Reading a nanobody interface on an archaeal DUF3303 protein

The surface this nanobody covers has two parts: a helical face that mixes nonpolar and charged side chains, and a neighbouring β-strand whose backbone is available for hydrogen bonding. It belongs to a DUF3303 domain-containing protein from Archaea.

The target sequence: MLVMQAVKHPADLCPAYNEKYRAMTVEWYEKIEQLASKHGVKFLGSYSDHMAHIVFALYDTPSMDSLLKMFAEPEMSAPLAFCKGRVFPVYDHKTTLSMIKK

The starting nanobody: QVQLQESGGGVVGPGGSLRLACAFSGRTDGIKIVAWFRQTPGEERDFVAAIFPKSGFESYGDFVEGRFTITRDNAKNTVNLQMNFLKPEDTADYYCAAVVRESDGKAEIYWGQGTQVTVSS

Co-folded model of the target and the binder:
Amino acid sequence: MLVMQAVKHPADLCPAYNEKYRAMTVEWYEKIEQLASKHGVKFLGSYSDHMAHIVFALYDTPSMDSLLKMFAEPEMSAPLAFCKGRVFPVYDHKTTLSMIKK
Amino acid sequence: QVQLQESGGGVVGPGGSLRLACAFSGRTDGIKIVAWFRQTPGEERDFVAAIFPKSGFESYGDFVEGRFTITRDNAKNTVNLQMNFLKPEDTADYYCAAVVRESDGKAEIYWGQGTQVTVSS
């Protein structure tokens, strides 16, 4: 199942300007594929809205259970301090097209 | 190892509010994430909300945006789900889950028994 994670960080804690949170963010990016794979989760990509300070991450996961276990890894949870987030299912365009043609 | 007990479910009219509680007992020192899920008969569980107890990071499923709030009460060893502006489509069994990192570094999920929420039209 495809799941989107959207995480908003405060502007004053942006990794571009804050050395401590930059180090945590670098580790997140460097380890996400390996740690996702450890839990049967495929990391499909991460996309940043720098002006809004929102990072989007897309996963293909067998379940929310597996995804939450991956989020529990220290390297995945450390940069999420003081952030707010949303986690929600998404559908590729072929799935959406199939649904609306019925 | 970790036991979870949900409470606070019930019957409410549309636009009403309920407060669910998840109480933890047993070996709770390894809990990394507490989450709420919901399920209707014959369907997969839907993610509702999660909290990372140490950092306080909160995350919500798309369909509950702005209506539900997850909070932690360290003194009572509980995690609560405040549910406002309830709709008939929120009718489900609500399950608490804890993601625990065991001493061997593996993550396990422990589930509560569920509490029924019914929003009657």

Residues are numbered sequentially along each chain, not by an antibody scheme. Plausible as they may seem, all the structures and binding effects here are computed, not measured. Each candidate is made from, and compared with, the best design so far, which we call the template.

Does E108→P, in the binder's CDR3, weaken or strengthen binding? The prediction is that it weakens it. Glutamate and proline alike only graze target K69, so the local contacts explain little. Farther away, binder F47 leaves target V87, and binder E58 and Y60 lose backbone hydrogen bonds to target G85 and V87. Proline restricts the backbone and may alter the loop's shape, but that is an inference.

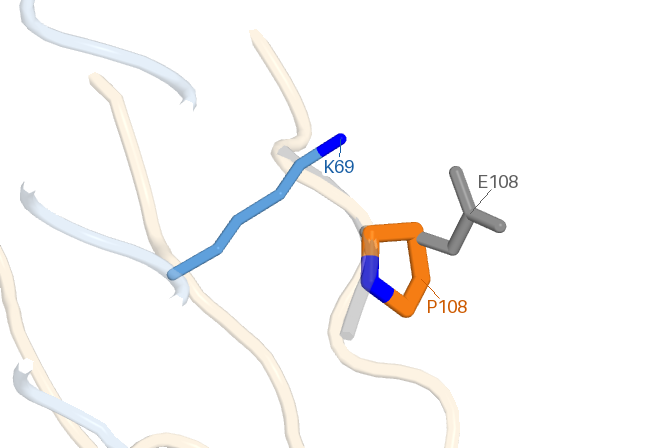
E108→P beside target K69, with the old side chain in gray, the new one in orange and target residues in blue. These views use one predicted model apiece and draw its polar contacts as dashes; the text goes by what most predictions agree on, which may be fewer bonds.

What is the verdict on V99→D in CDR3: tighter, looser or the same? Much looser, as modelled. The valine rests against target L68 and K69, while the aspartate candidate has no reliable placement on the target. Burying a carboxylate against leucine means stripping away its water, a likely cost that the nearby lysine may not repay.

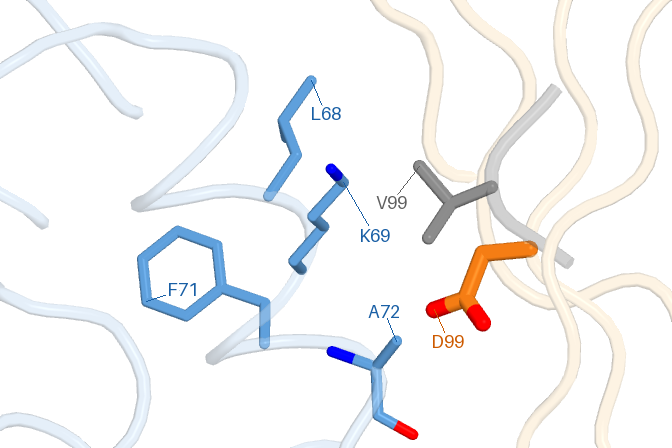
V99→D with target L68, K69, F71 and A72.

Does A107→I, also in CDR3, outperform the template? Yes, it is predicted to bind better. Alanine reaches only target K69, whereas isoleucine also meets H39, A72 and E73. The larger side chain probably fills spare room, since even charged residues offer carbon stems to pack against. The distant contacts lost with E108→P disappear here too, so their loss alone need not hurt. This candidate becomes the template.

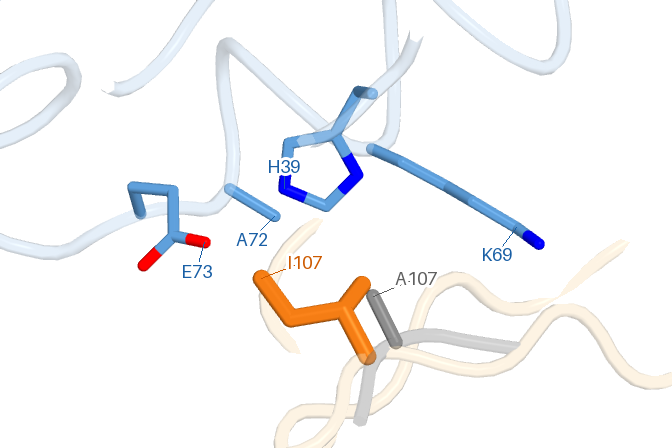
A107→I among target H39, K69, A72 and E73.

With I33→W in CDR1, S59→R in CDR2 and R101→K in CDR3, is binding stronger or weaker? Far weaker, by prediction. In the template, binder I33 lies against target L68, F71 and A72, binder S59 hydrogen-bonds to the backbone of target V87, and binder R101 touches target P74. The candidate yields no trustworthy complex. Tryptophan or arginine could crowd a site that holds a smaller residue, but we cannot separate the three substitutions.

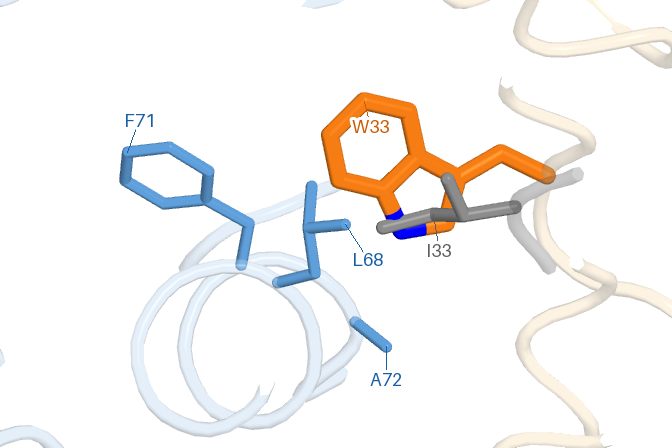
I33→W with target L68, F71 and A72.

Is it true that P53→L in CDR2, with K106→N and I107→A in CDR3, makes a weaker binder? True, and the computed drop is large. Binder positions 53 and 106 have no lasting target contact before or after. Alanine at 107 gives up target H39, A72 and E73, keeping only K69. Undoing the earlier gain probably contributes, though the other substitutions may share the cost.

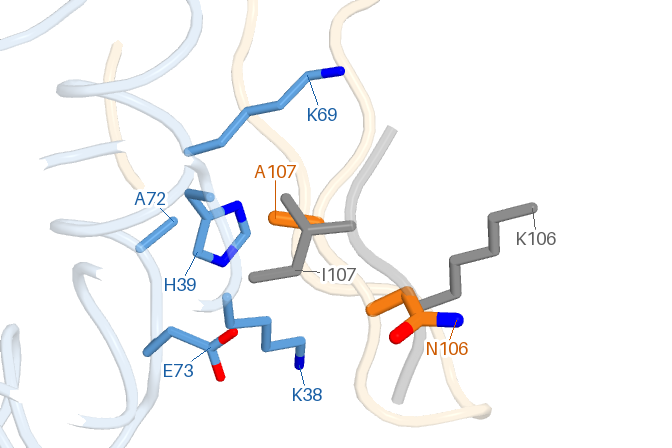
I107→A and K106→N with target K38, H39, K69, A72 and E73.

Do F52→G and F57→I in CDR2, together with K106→T, weaken or strengthen binding? They are predicted to weaken it greatly. Binder F52 covers target F71, S77 and L80, and glycine keeps none of this. Binder F57 spans target V7, L80, K84 and G85, while isoleucine here retains just L80. Position 106 stays out of contact. Removing two aromatic rings at once plausibly leaves much of the nonpolar surface uncovered, although no single substitution can be blamed.

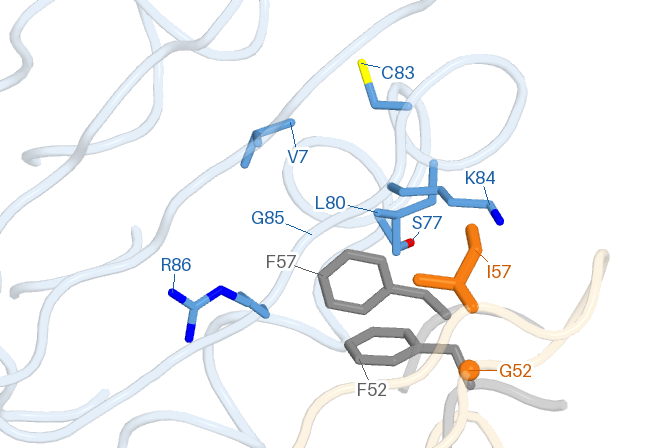
F57→I and F52→G with target V7, S77, L80, K84 and G85.

How would you call I107→R: tighter, looser or unchanged? The expected binding is much looser. The isoleucine's contacts with target H39, K69, A72 and E73 give way to a complex that cannot be placed with confidence. Arginine might seem a partner for target E73, but it also brings positive charge toward K69. With alanine in mind as well, we can infer that this site prefers moderate nonpolar bulk.

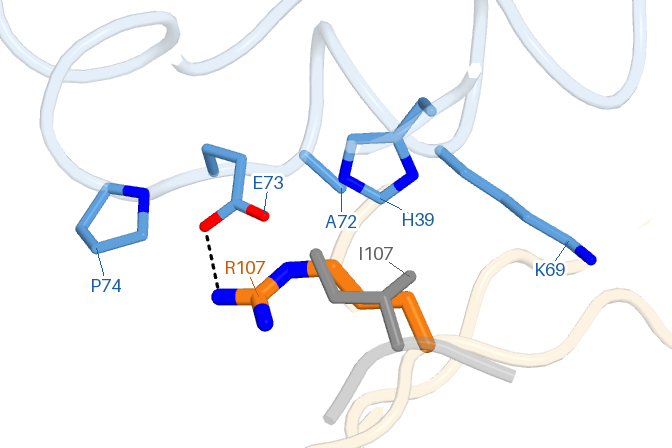
I107→R with target H39, K69, A72, E73 and P74.

Does a candidate with K54→F, G56→D and F57→I, all in CDR2, beat the template? Yes, it comes out ahead in predicted binding. Binder positions 54 and 56 previously make no stable contact. Now F54 brushes target A81, while D56 lies against target K84 and forms backbone hydrogen bonds with C83 and G85. Binder I57 keeps the phenylalanine's partners, target V7, L80, K84 and G85, and adds C83.

Elsewhere, binder E58 regains its backbone bond to target G85, and several helical contacts are exchanged. The loop seems to pair more fully with the target strand, but the credit belongs to the trio. Notice how much more I57 touches here than it does alongside G52: a residue's fit can depend on its neighbours. All three substitutions enter the template.

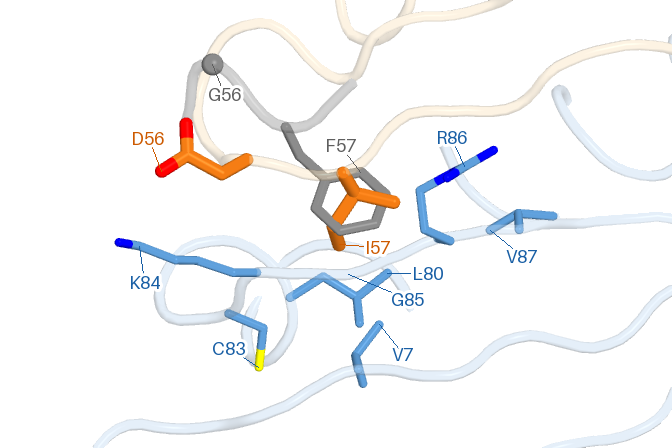
F57→I and G56→D with target V7, L80, C83, K84 and G85.

Which word suits binding with P53→L alone, stronger or weaker? Stronger, in the prediction. Neither residue holds a contact with the target, yet the neighbours shift. Binder F52 gains target L68 and binder F54 gains S77 and L80, while binder I57 lets go of target C83. Replacing proline may free CDR2 to seat its rings better. This substitution also appeared in a much weaker trio on an earlier template, which shows how little a group reveals about each member. L53 is carried forward.

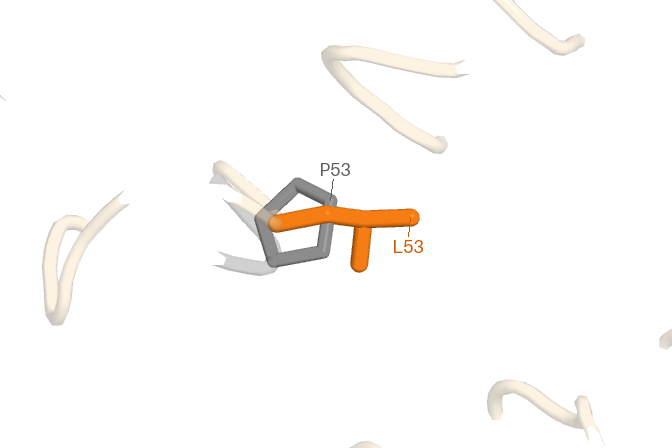
P53→L, with no target residue near enough to be drawn.

Is it true that V100→A in CDR3 weakens the binder? False; the computed binding hardly moves. Neither valine nor alanine engages the target, so trimming this side chain apparently costs little. The template keeps its valine.

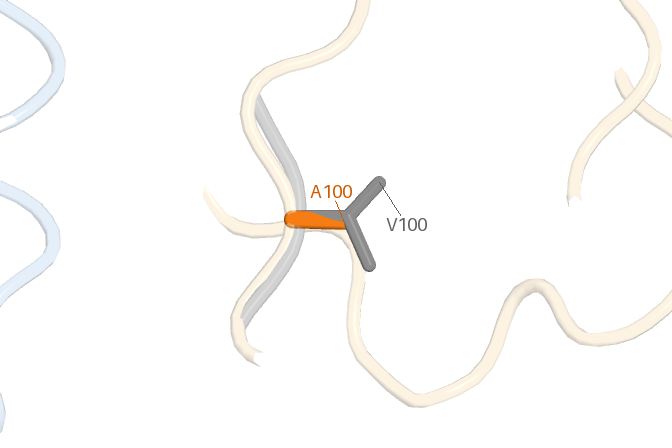
V100→A, with no target residue within drawing range.

Does R101→K on its own weaken or strengthen binding? Neither; predicted binding holds about steady. Arginine touches target P74 and hydrogen-bonds to S77 and the backbone of A72, whereas lysine keeps only the P74 contact. Those bonds may add little net benefit, as polar groups can bond to water instead. R101 stays.

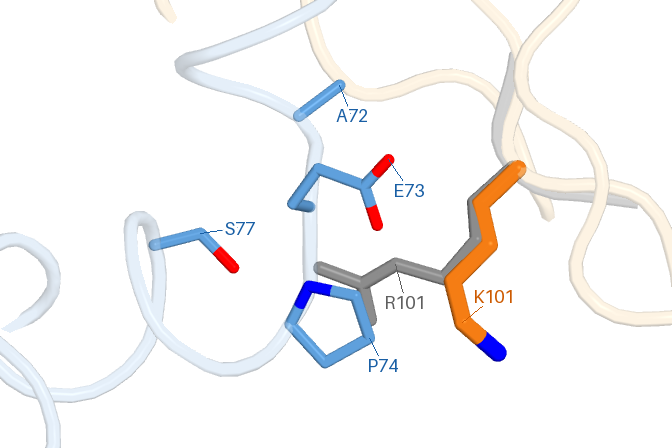
R101→K with target A72, E73, P74 and S77.

What is your verdict on I33→L, F54→Y and S59→R: tighter, looser or the same? Far looser, as computed. In the template, binder I33 meets target L68 and F71, binder F54 covers target S77, L80 and A81, and binder S59 both touches target V87 and bonds to its backbone. No dependable binding arrangement emerges for the candidate. Both candidates carrying R59 behave this way, which makes its bulk a suspect, but both also alter position 33.

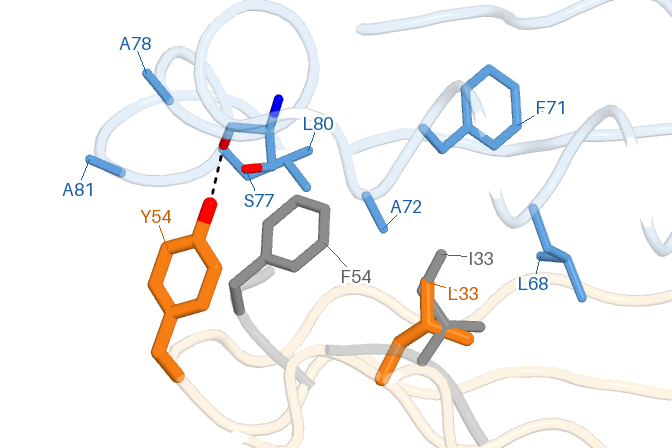
F54→Y and I33→L with target L68, F71, S77, L80 and A81.

Do I33→M, F52→M and, in CDR3, I109→D together outperform the template? No, they are predicted to underperform. Binder M33 adds target A72 to L68 and F71, but binder M52 loses L68 and keeps only F71. Binder I109 rests on target D65 and K69; aspartate forms a salt bridge with K69 but sits near the like charge of D65. Binder D56 also loses its hold on target C83, K84 and G85. Repulsion and lost contacts may outweigh the new ion pair, though the causes are entangled.

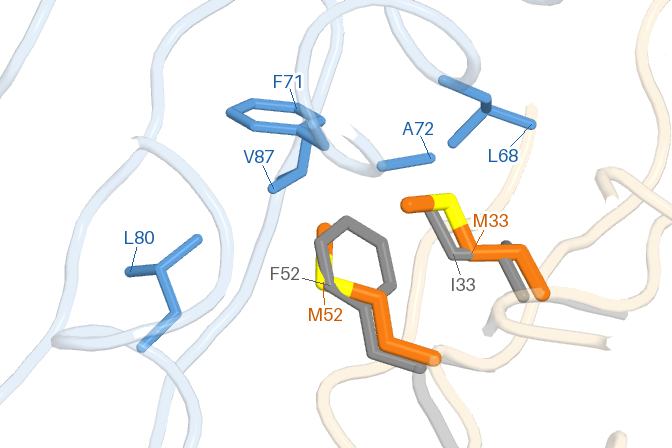
I33→M and F52→M with target L68, F71, A72, L80 and V87.

Is binding stronger or weaker with S59→N? Weaker, as modelled. Asparagine still touches target V87 but loses serine's hydrogen bond to its backbone, and a new contact between binder W111 and target D65 does not make up the difference. The short hydroxyl seems to have the reach this spot needs, a reading that also fits the arginine candidates.

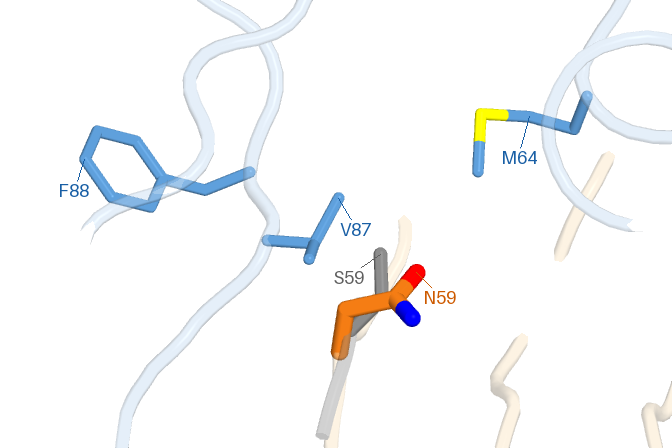
S59→N with target M64, V87 and F88.

Is it true that V99→Y makes a weaker binder? True, by prediction. Tyrosine keeps valine's contacts with target L68 and K69, and it adds both packing and a hydrogen bond with D65. Meanwhile, binder R101 loses its bonds to target A72 and S77. R101→K sheds those without evident cost, so the contacts do not fully explain the result. Taken with the aspartate, it suggests that position 99 suits something compact and nonpolar.

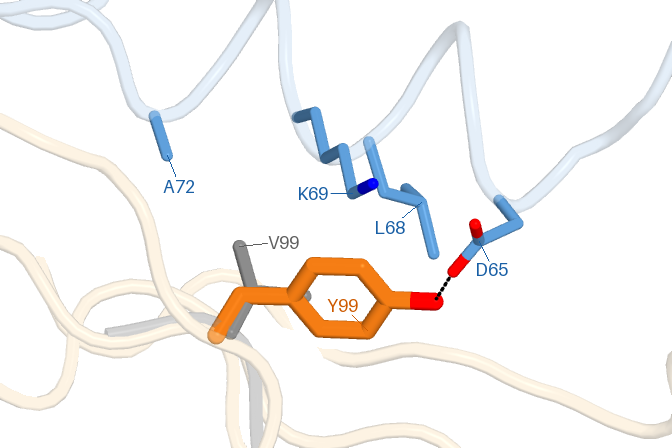
V99→Y with target D65, L68, K69 and A72.

Does I57→A weaken or strengthen binding? It is expected to weaken it sharply. Isoleucine spans target V7, L80, K84, G85 and R86, and alanine holds none of them. Binder F54 and S55 also leave target A81, although S55 picks up L80, and binder D56 loses its backbone bond to target C83. A sizeable nonpolar side chain here probably anchors CDR2 between helix and strand.

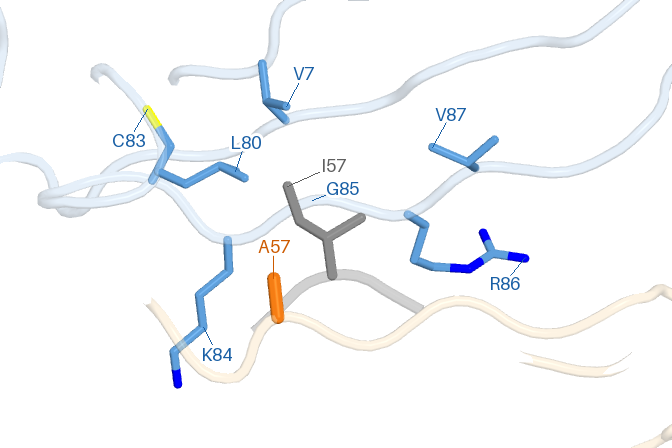
I57→A with target V7, L80, K84, G85 and R86.

The best design overall is therefore the template carrying P53→L, K54→F, G56→D, F57→I and A107→I. It is predicted to bind far better than the starting nanobody, and its interface is modelled with confidence.

Its sequence: QVQLQESGGGVVGPGGSLRLACAFSGRTDGIKIVAWFRQTPGEERDFVAAIFLFSDIESYGDFVEGRFTITRDNAKNTVNLQMNFLKPEDTADYYCAAVVRESDGKIEIYWGQGTQVTVSS

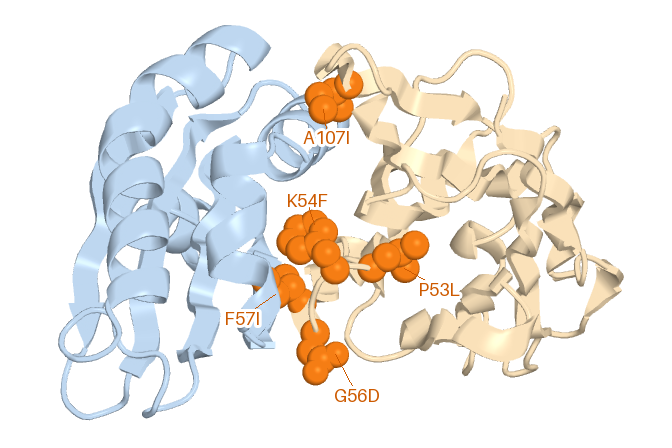
The whole final complex, with the target in pale blue, the binder in pale orange and the side chains that differ from the start as orange spheres.

So what does this target want from a binder? On the helical face, the predictions favor nonpolar cover: binder I33 and F52 over target L68 and F71, and binder F54 over S77, L80 and A81, although these three positions were changed only in groups. Around target K69 they favor aliphatic side chains, with a compact valine at binder 99, isoleucine at 107 and, less certainly, isoleucine at 109.

Along the strand, they favor a CDR2 whose D56 and E58 pair backbone to backbone with target C83, G85 and V87. That loop does best with a substantial nonpolar anchor at 57, a small serine at 59 and leucine in place of proline at 53. Binder 100 tolerates alanine, and 101 tolerates lysine. The predictions argue against charge at 99 or 107, a large ring at 99, a longer side chain at 59, proline at 108 and, especially, stripping away the bulk at 57.